# Designing a nanobody against a DUF4274 protein

The target is a DUF4274 domain-containing protein from Bacillales.

Target sequence: MDDILYDESEQKRCKKIKRLDSSVLLHAVVNGYNWDDGPEAMIVAFENPACATITLFDLYERMDADYWLEMDEEEIAESEERKRWRMLAMQLKEKLADE

Starting nanobody, numbered sequentially along its chain: QVQLVESGGGLVQAGGSLRLSCAASGSISPIKFFGWYRQAPGKQRDFLAVISSGGSADYADSVKGRFTISRDNAKNTAYLQMNSLKVEDTAVYYCAALTSGPNTRLYWGQGTQVTVSS

In silico complex, binder last:
Amino acid sequence: MDDILYDESEQKRCKKIKRLDSSVLLHAVVNGYNWDDGPEAMIVAFENPACATITLFDLYERMDADYWLEMDEEEIAESEERKRWRMLAMQLKEKLADE
Amino acid sequence: QVQLVESGGGLVQAGGSLRLSCAASGSISPIKFFGWYRQAPGKQRDFLAVISSGGSADYADSVKGRFTISRDNAKNTAYLQMNSLKVEDTAVYYCAALTSGPNTRLYWGQGTQVTVSS
Repeated sequence: MDDILYDESEQKRCKKIKRLDSSVLLHAVVNGYNWDDGPEAMIVAFENPACATITLFDLYERMDADYWLEMDEEEIAESEERKRWRMLAMQLKEKLADE
Repeated sequence: QVQLVESGGGLVQAGGSLRLSCAASGSISPIKFFGWYRQAPGKQRDFLAVISSGGSADYADSVKGRFTISRDNAKNTAYLQMNSLKVEDTAVYYCAALTSGPNTRLYWGQGTQVTVSS
């Protein structure tokens, strides 16, 4: 846990994403994201008010939200990273349903 | 399971127009969104447009003003009207559909080739 909180590279990336006020630039970040870098930057992108419907739909596809939503509860529970991916997928599902 | 079948692709001269269709079939939860993507050889797949069941549409900047997404909910079909086509629009075009409800799932078509010649 503490290692994740003090990862300056991830924290700097998340701060940059949080500051974006352009829907186009935010979508470019989602489009170019390295999915091995874990869920935190994409959670920040999802929470950014500039995140447009086209970006939410594309994020759902690119993160493979179906995979995370369908994963067994035991497998999800094996790591905090998996729990965070599942949480993002659930929030995306709910937000897209309301659109 | 939902199946998506794209049609309407083909060869067109630059400046021309094409209309793509994406027909959804199968035992279907309601389709909340249709989306269109494209992929050119050697390039990453591009997201182009999305339309909700209520008809609200959004577009990538690269196609805004030239492409129009629409849907016919009674036919479970989405369309992509492509005007002022450029050689750079040459790609395989894919339809995607996101269902709603407890069994939310993203489905893909197999794609249709669009080739724009100069």

The structures and binding effects described here are a prediction model's informed guesses, and none has been measured.

## 1. What does A96→Y + L98→F do in CDR3?

Predicted affinity falls. Both larger rings find target surface: Y96 rests against F57, which alanine only grazed, and F98 adds A97 to leucine's contacts with F57, Y60 and L96. Other contacts shift, however, and the binder's Y37 loses its hydrogen bond to the target's D58. The extra bulk may disturb the surrounding fit.

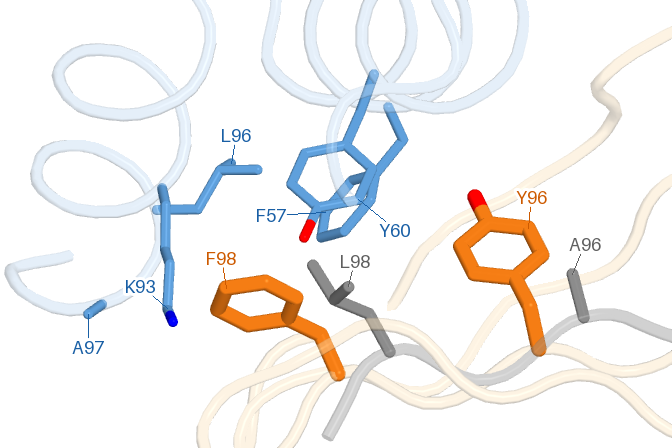
L98→F and A96→Y near target F57, Y60, L96 and A97, with old side chains gray, new ones orange and target residues blue. The close-ups each come from a single predicted structure, whose polar contacts are dashed; a bond that most other predictions lack is treated as absent in the text.

## 2. How does L106→I fare in CDR3?

This variant is less likely to bind, by the model. Like leucine, isoleucine lies against the target's F57, Y60 and E61 and makes a backbone hydrogen bond to D66. The contacts do not explain the drop, though branching nearer the backbone may suit this spot less well.

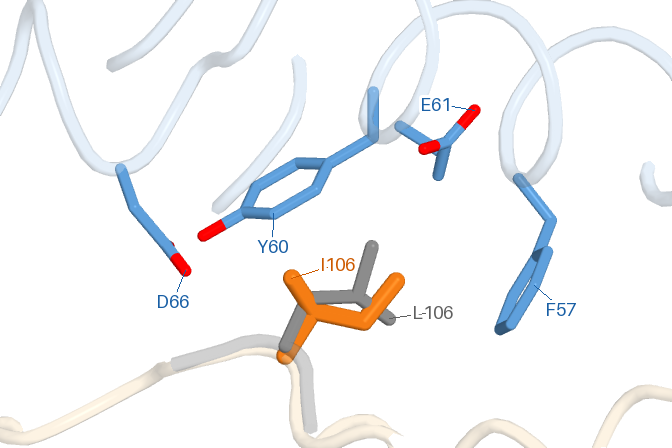
L106→I beside target F57, Y60, E61 and D66.

## 3. What follows from F33→D + P102→I?

Predicted affinity falls sharply, and the model cannot place the nanobody reliably. F33 in CDR1 covered the target's T53, F57, L96 and E99, while the backbone of P102 in CDR3 hydrogen-bonded to K93. A negative charge on that largely nonpolar patch is a plausible culprit, but neither replacement is tested alone.

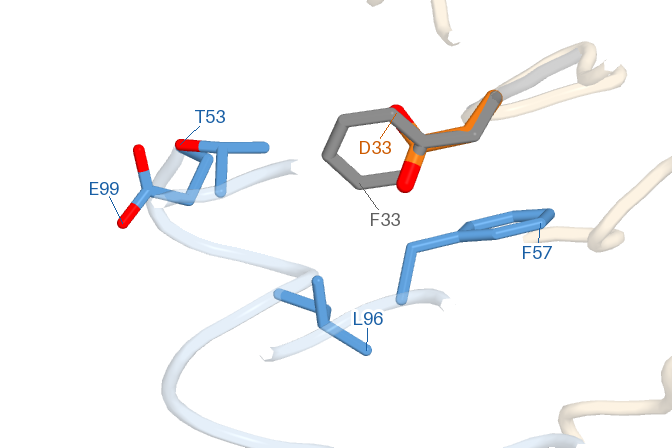
F33→D laid onto the earlier design's pose, with target T53, F57, L96 and E99.

## 4. What happens with I28→D in CDR1?

Predicted affinity is essentially unchanged. Neither residue makes lasting contact with the target, which probably explains why such a different side chain is tolerated. The starting sequence remains the working design.

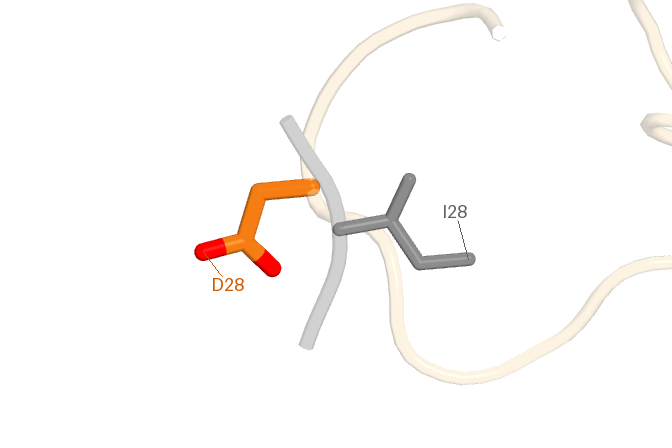
I28→D, with no target residue near enough to draw.

## 5. What about P102→T + L106→Y in CDR3?

The model makes this variant less likely to bind. T102 only brushes the target's K93, where proline's backbone made a hydrogen bond. Y106 keeps leucine's partners, F57, Y60, E61 and D66. The lost bond or the bulkier ring could be responsible.

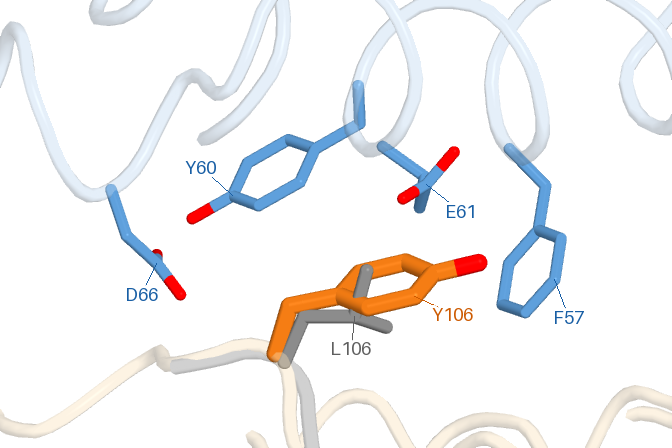
L106→Y beside target F57, Y60, E61 and D66.

## 6. What does V50→L do in CDR2?

Predicted affinity rises, and this variant becomes the working design. Valine touched the target's I54 and F57, and leucine, longer by a carbon, also reaches T53. It probably covers this hydrophobic helix surface more fully, outweighing the contact lost between the binder's T104 and the target's Y60.

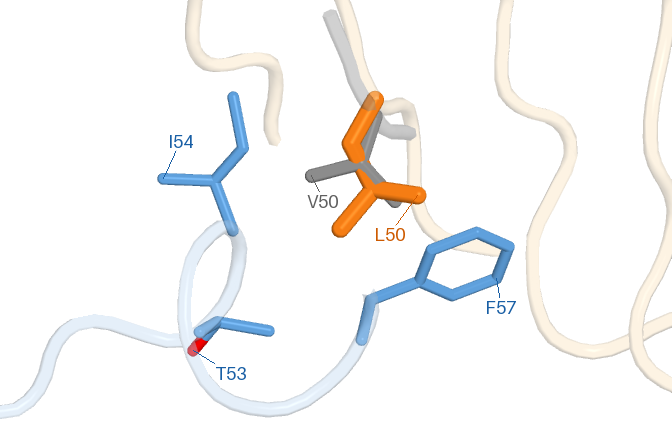
V50→L with target T53, I54 and F57.

## 7. Where does A96→G + P102→V in CDR3 lead?

Binding becomes far less likely, by the model. V102 makes a backbone hydrogen bond to the target's K93, which proline only skims in the working design. But glycine gives up alanine's light touch on target F57, and the binder's Y37 loses that ring too. Adding a glycine while removing a proline may also leave the loop too flexible.

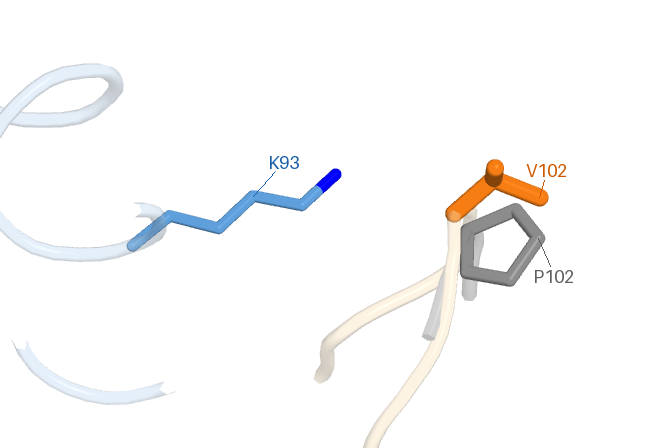
P102→V next to target K93.

## 8. How does F33→L + D58→P turn out?

Predicted affinity drops steeply, with no dependable arrangement of the complex. The binder's F33 lay against the target's T53, F57 and L96, and its D58 in CDR2 against I54. Leucine is hydrophobic but lacks the broad, flat ring, while proline could distort the strand that carries it. Either might account for the loss.

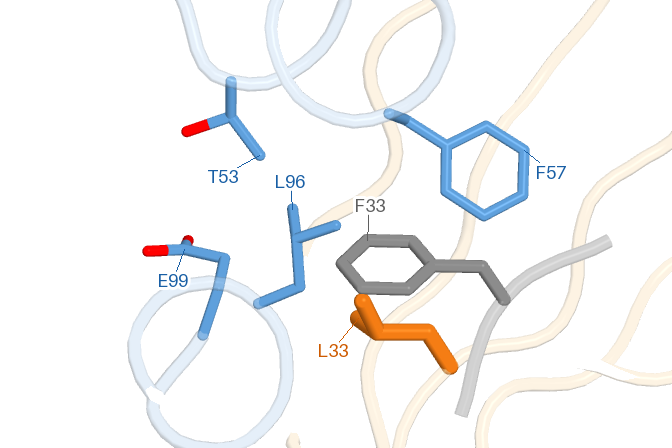
F33→L with target T53, F57, L96 and E99.

## 9. What comes of G35→S + S100→I?

The variant is more likely to bind, by the model, and both replacements join the working design. Neither original residue held a steady contact. Now S35 in CDR1 meets the target's F57, and I100 in CDR3 lays a hydrophobic side chain over L96 and A97. The binder's Q44 also gains hydrogen bonding to target N31, although its F47 and L98 lose touch with F57 and L96 respectively. The new contacts plausibly outweigh the lost ones, but the credit cannot be divided.

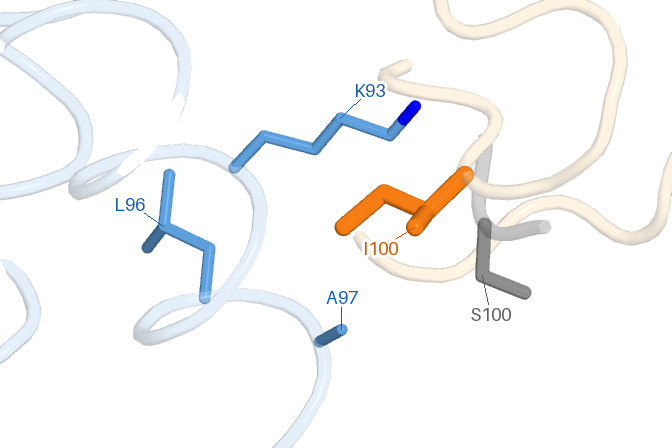
S100→I near target K93, L96 and A97.

## 10. What is the effect of R105→H + L106→Y in CDR3?

Predicted affinity falls a long way. H105 hydrogen-bonds to the target's D66 and E70, but arginine's salt bridge to E70 is gone. Y106 adds Y60 to leucine's contacts, while the binder's Q44 lets go of target N31. Histidine is mostly uncharged at neutral pH and may serve this acidic patch poorly, though Y106 also appeared in variant 5 and could share the blame.

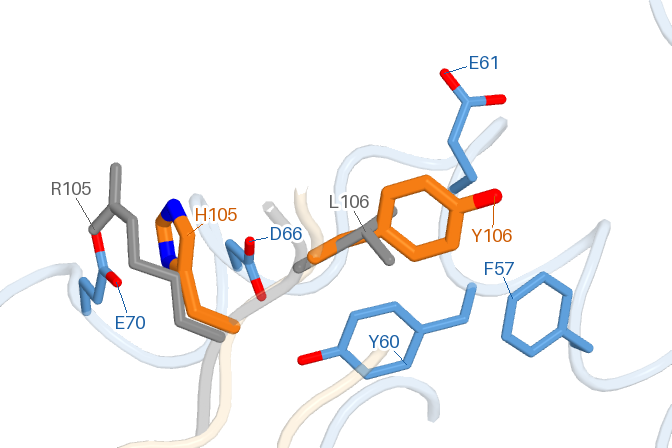
L106→Y and R105→H with target F57, Y60, E61, D66 and E70.

## 11. And S52→N + L106→M?

Predicted affinity rises, so the working design takes both. In CDR2, where serine had no stable partner, N52 hydrogen-bonds to the backbone of the target's E99. In CDR3, M106 keeps F57, E61 and the backbone bond to D66, and recovers Y60. Its flexible, unbranched chain may fit better here, but Y60 contact alone is no explanation, since isoleucine and tyrosine made it too. The gain belongs to the pair.

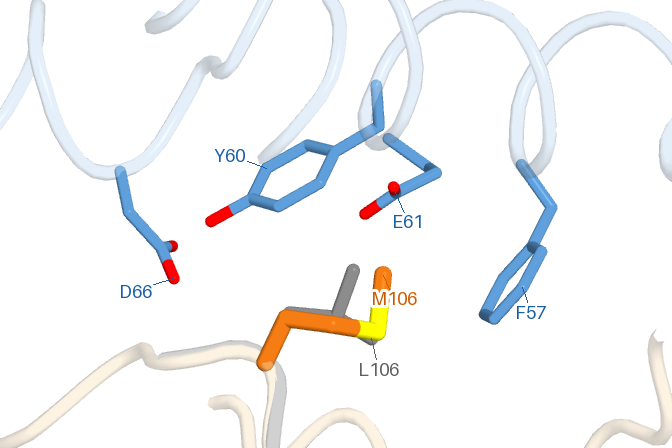
L106→M beside target F57, Y60, E61 and D66.

## 12. What does F33→V + R105→I bring?

By the model, this variant is much less likely to bind, and its placement is uncertain. Valine is probably too short to replace the CDR1 ring on the target's T53, F57 and L96, and isoleucine cannot form the CDR3 salt bridge to E70. Their separate costs are unknown.

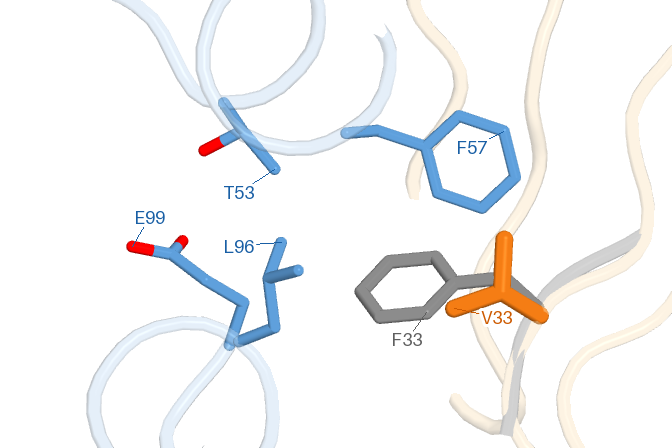
F33→V laid onto the earlier design's pose, with target T53, F57, L96 and E99.

## 13. What happens with L50→R in CDR2?

Predicted affinity plunges, and the model finds no convincing way to dock the nanobody. Leucine sat against the target's T53, I54 and F57. Arginine would bring a long, charged side chain onto that mostly hydrophobic surface, and here a single replacement is enough to undo the predicted complex.

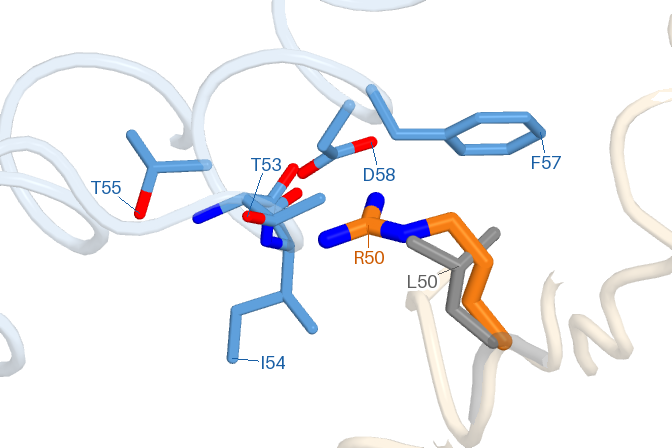
L50→R laid onto the earlier design's pose, with target T53, I54, T55, F57 and D58.

## 14. How does L50→P + T104→V compare?

The model rates binding far less likely and settles on no reliable complex. Proline probably cannot match leucine's reach to the target's T53, I54 and F57, and it may bend the strand. In CDR3, T104 rested against target K93, and valine keeps its shape without the hydroxyl. Proline looks the more disruptive change, though that is an inference.

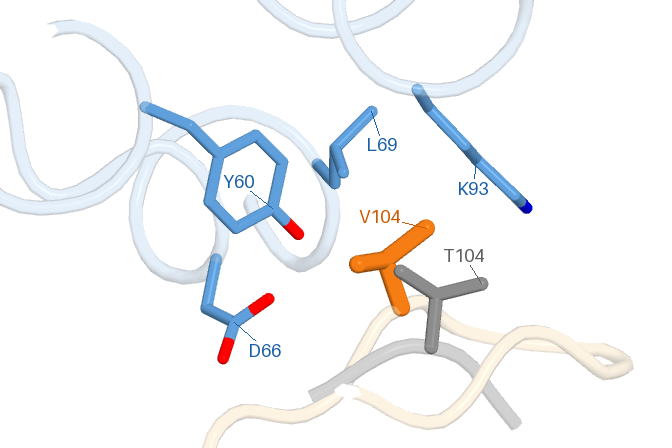
T104→V among target Y60, D66, L69 and K93.

## 15. What does L50→T + Y59→L do in CDR2?

Predicted affinity falls heavily. The shorter, more polar T50 loses the target's T53 and only grazes I54 and F57, while position 59 brushes I54 before and after. The binder's F47 and D58 gain contacts, but its Q44 loses target N31. The result fits a preference for a larger hydrophobic residue at 50, although L59 may contribute.

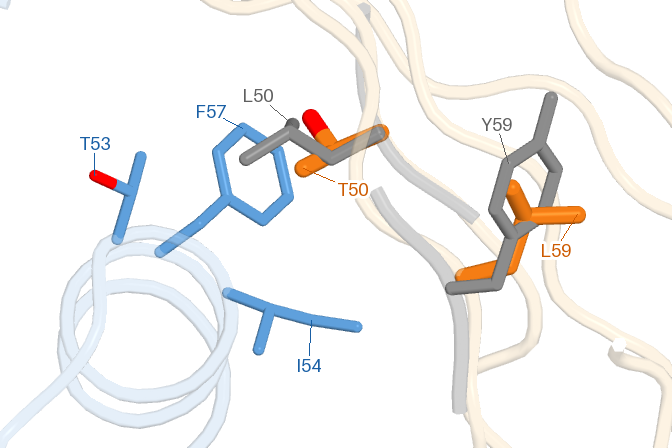
L50→T and Y59→L near target T53, I54 and F57.

## 16. What follows from S35→R + R105→L?

Binding is much less likely, by the model, which yields no trustworthy pose. In CDR1, the small S35 fitted against the target's F57, where arginine may simply lack room. In CDR3, leucine removes the charge that paired with target E70. Either could explain the fall.

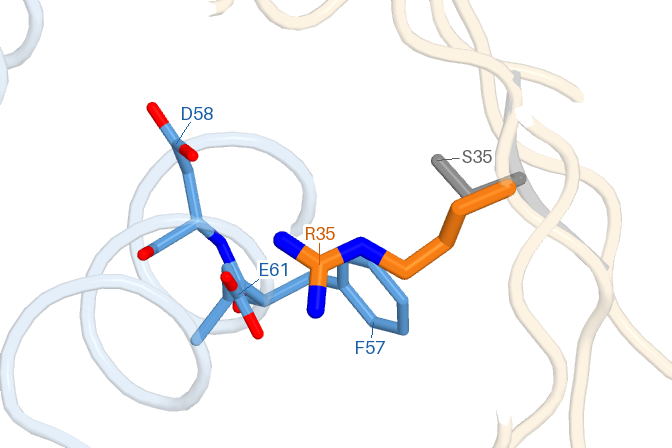
S35→R laid onto the earlier design's pose, with target F57, D58 and E61.

## The resulting design

Variant 11 is the best overall, carrying G35→S + V50→L + S52→N + S100→I + L106→M. Its predicted affinity is far above that of the start, and the model is confident of its interface.

Final sequence: QVQLVESGGGLVQAGGSLRLSCAASGSISPIKFFSWYRQAPGKQRDFLALINSGGSADYADSVKGRFTISRDNAKNTAYLQMNSLKVEDTAVYYCAALTIGPNTRMYWGQGTQVTVSS

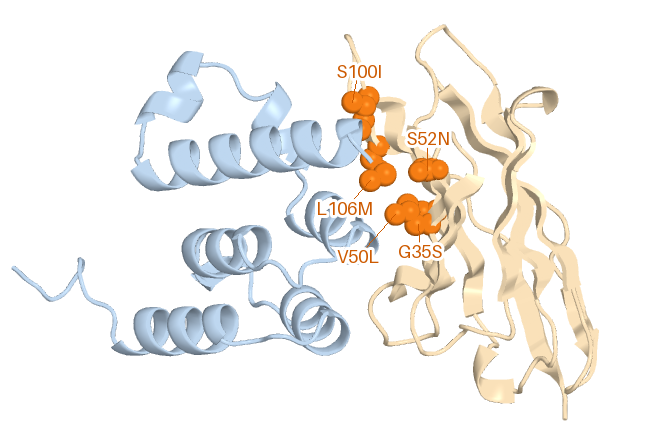
The final complex, with the target pale blue, the binder pale orange and the side chains that differ from the start as orange spheres.

## What does this target want from a binder?

The predictions favor close, mostly hydrophobic coverage of the target's F57 and its neighbours T53, I54, Y60, L96 and A97. On the binder, that means leucine at 50, the best-supported choice, along with phenylalanine at 33, a small serine at 35, leucine at 98, isoleucine at 100 and methionine at 106. Framework residues Y37, F47 and W108 extend the contact surface.

Around this core, the predictions favor polar partners: binder R105 for the target's E70, Y37 for D58, Q44 for N31, N52 for the backbone of E99, and the backbone of residue 106 for D66.

They disfavor arginine at binder position 50 and isoleucine at 106. Variants that replace F33, R105 or A96, put proline or threonine at 50, or put arginine at 35 also fare worse, although each carries a second change. Added contacts alone do not ensure higher predicted affinity, and size, shape and charge all appear to need matching to the local surface.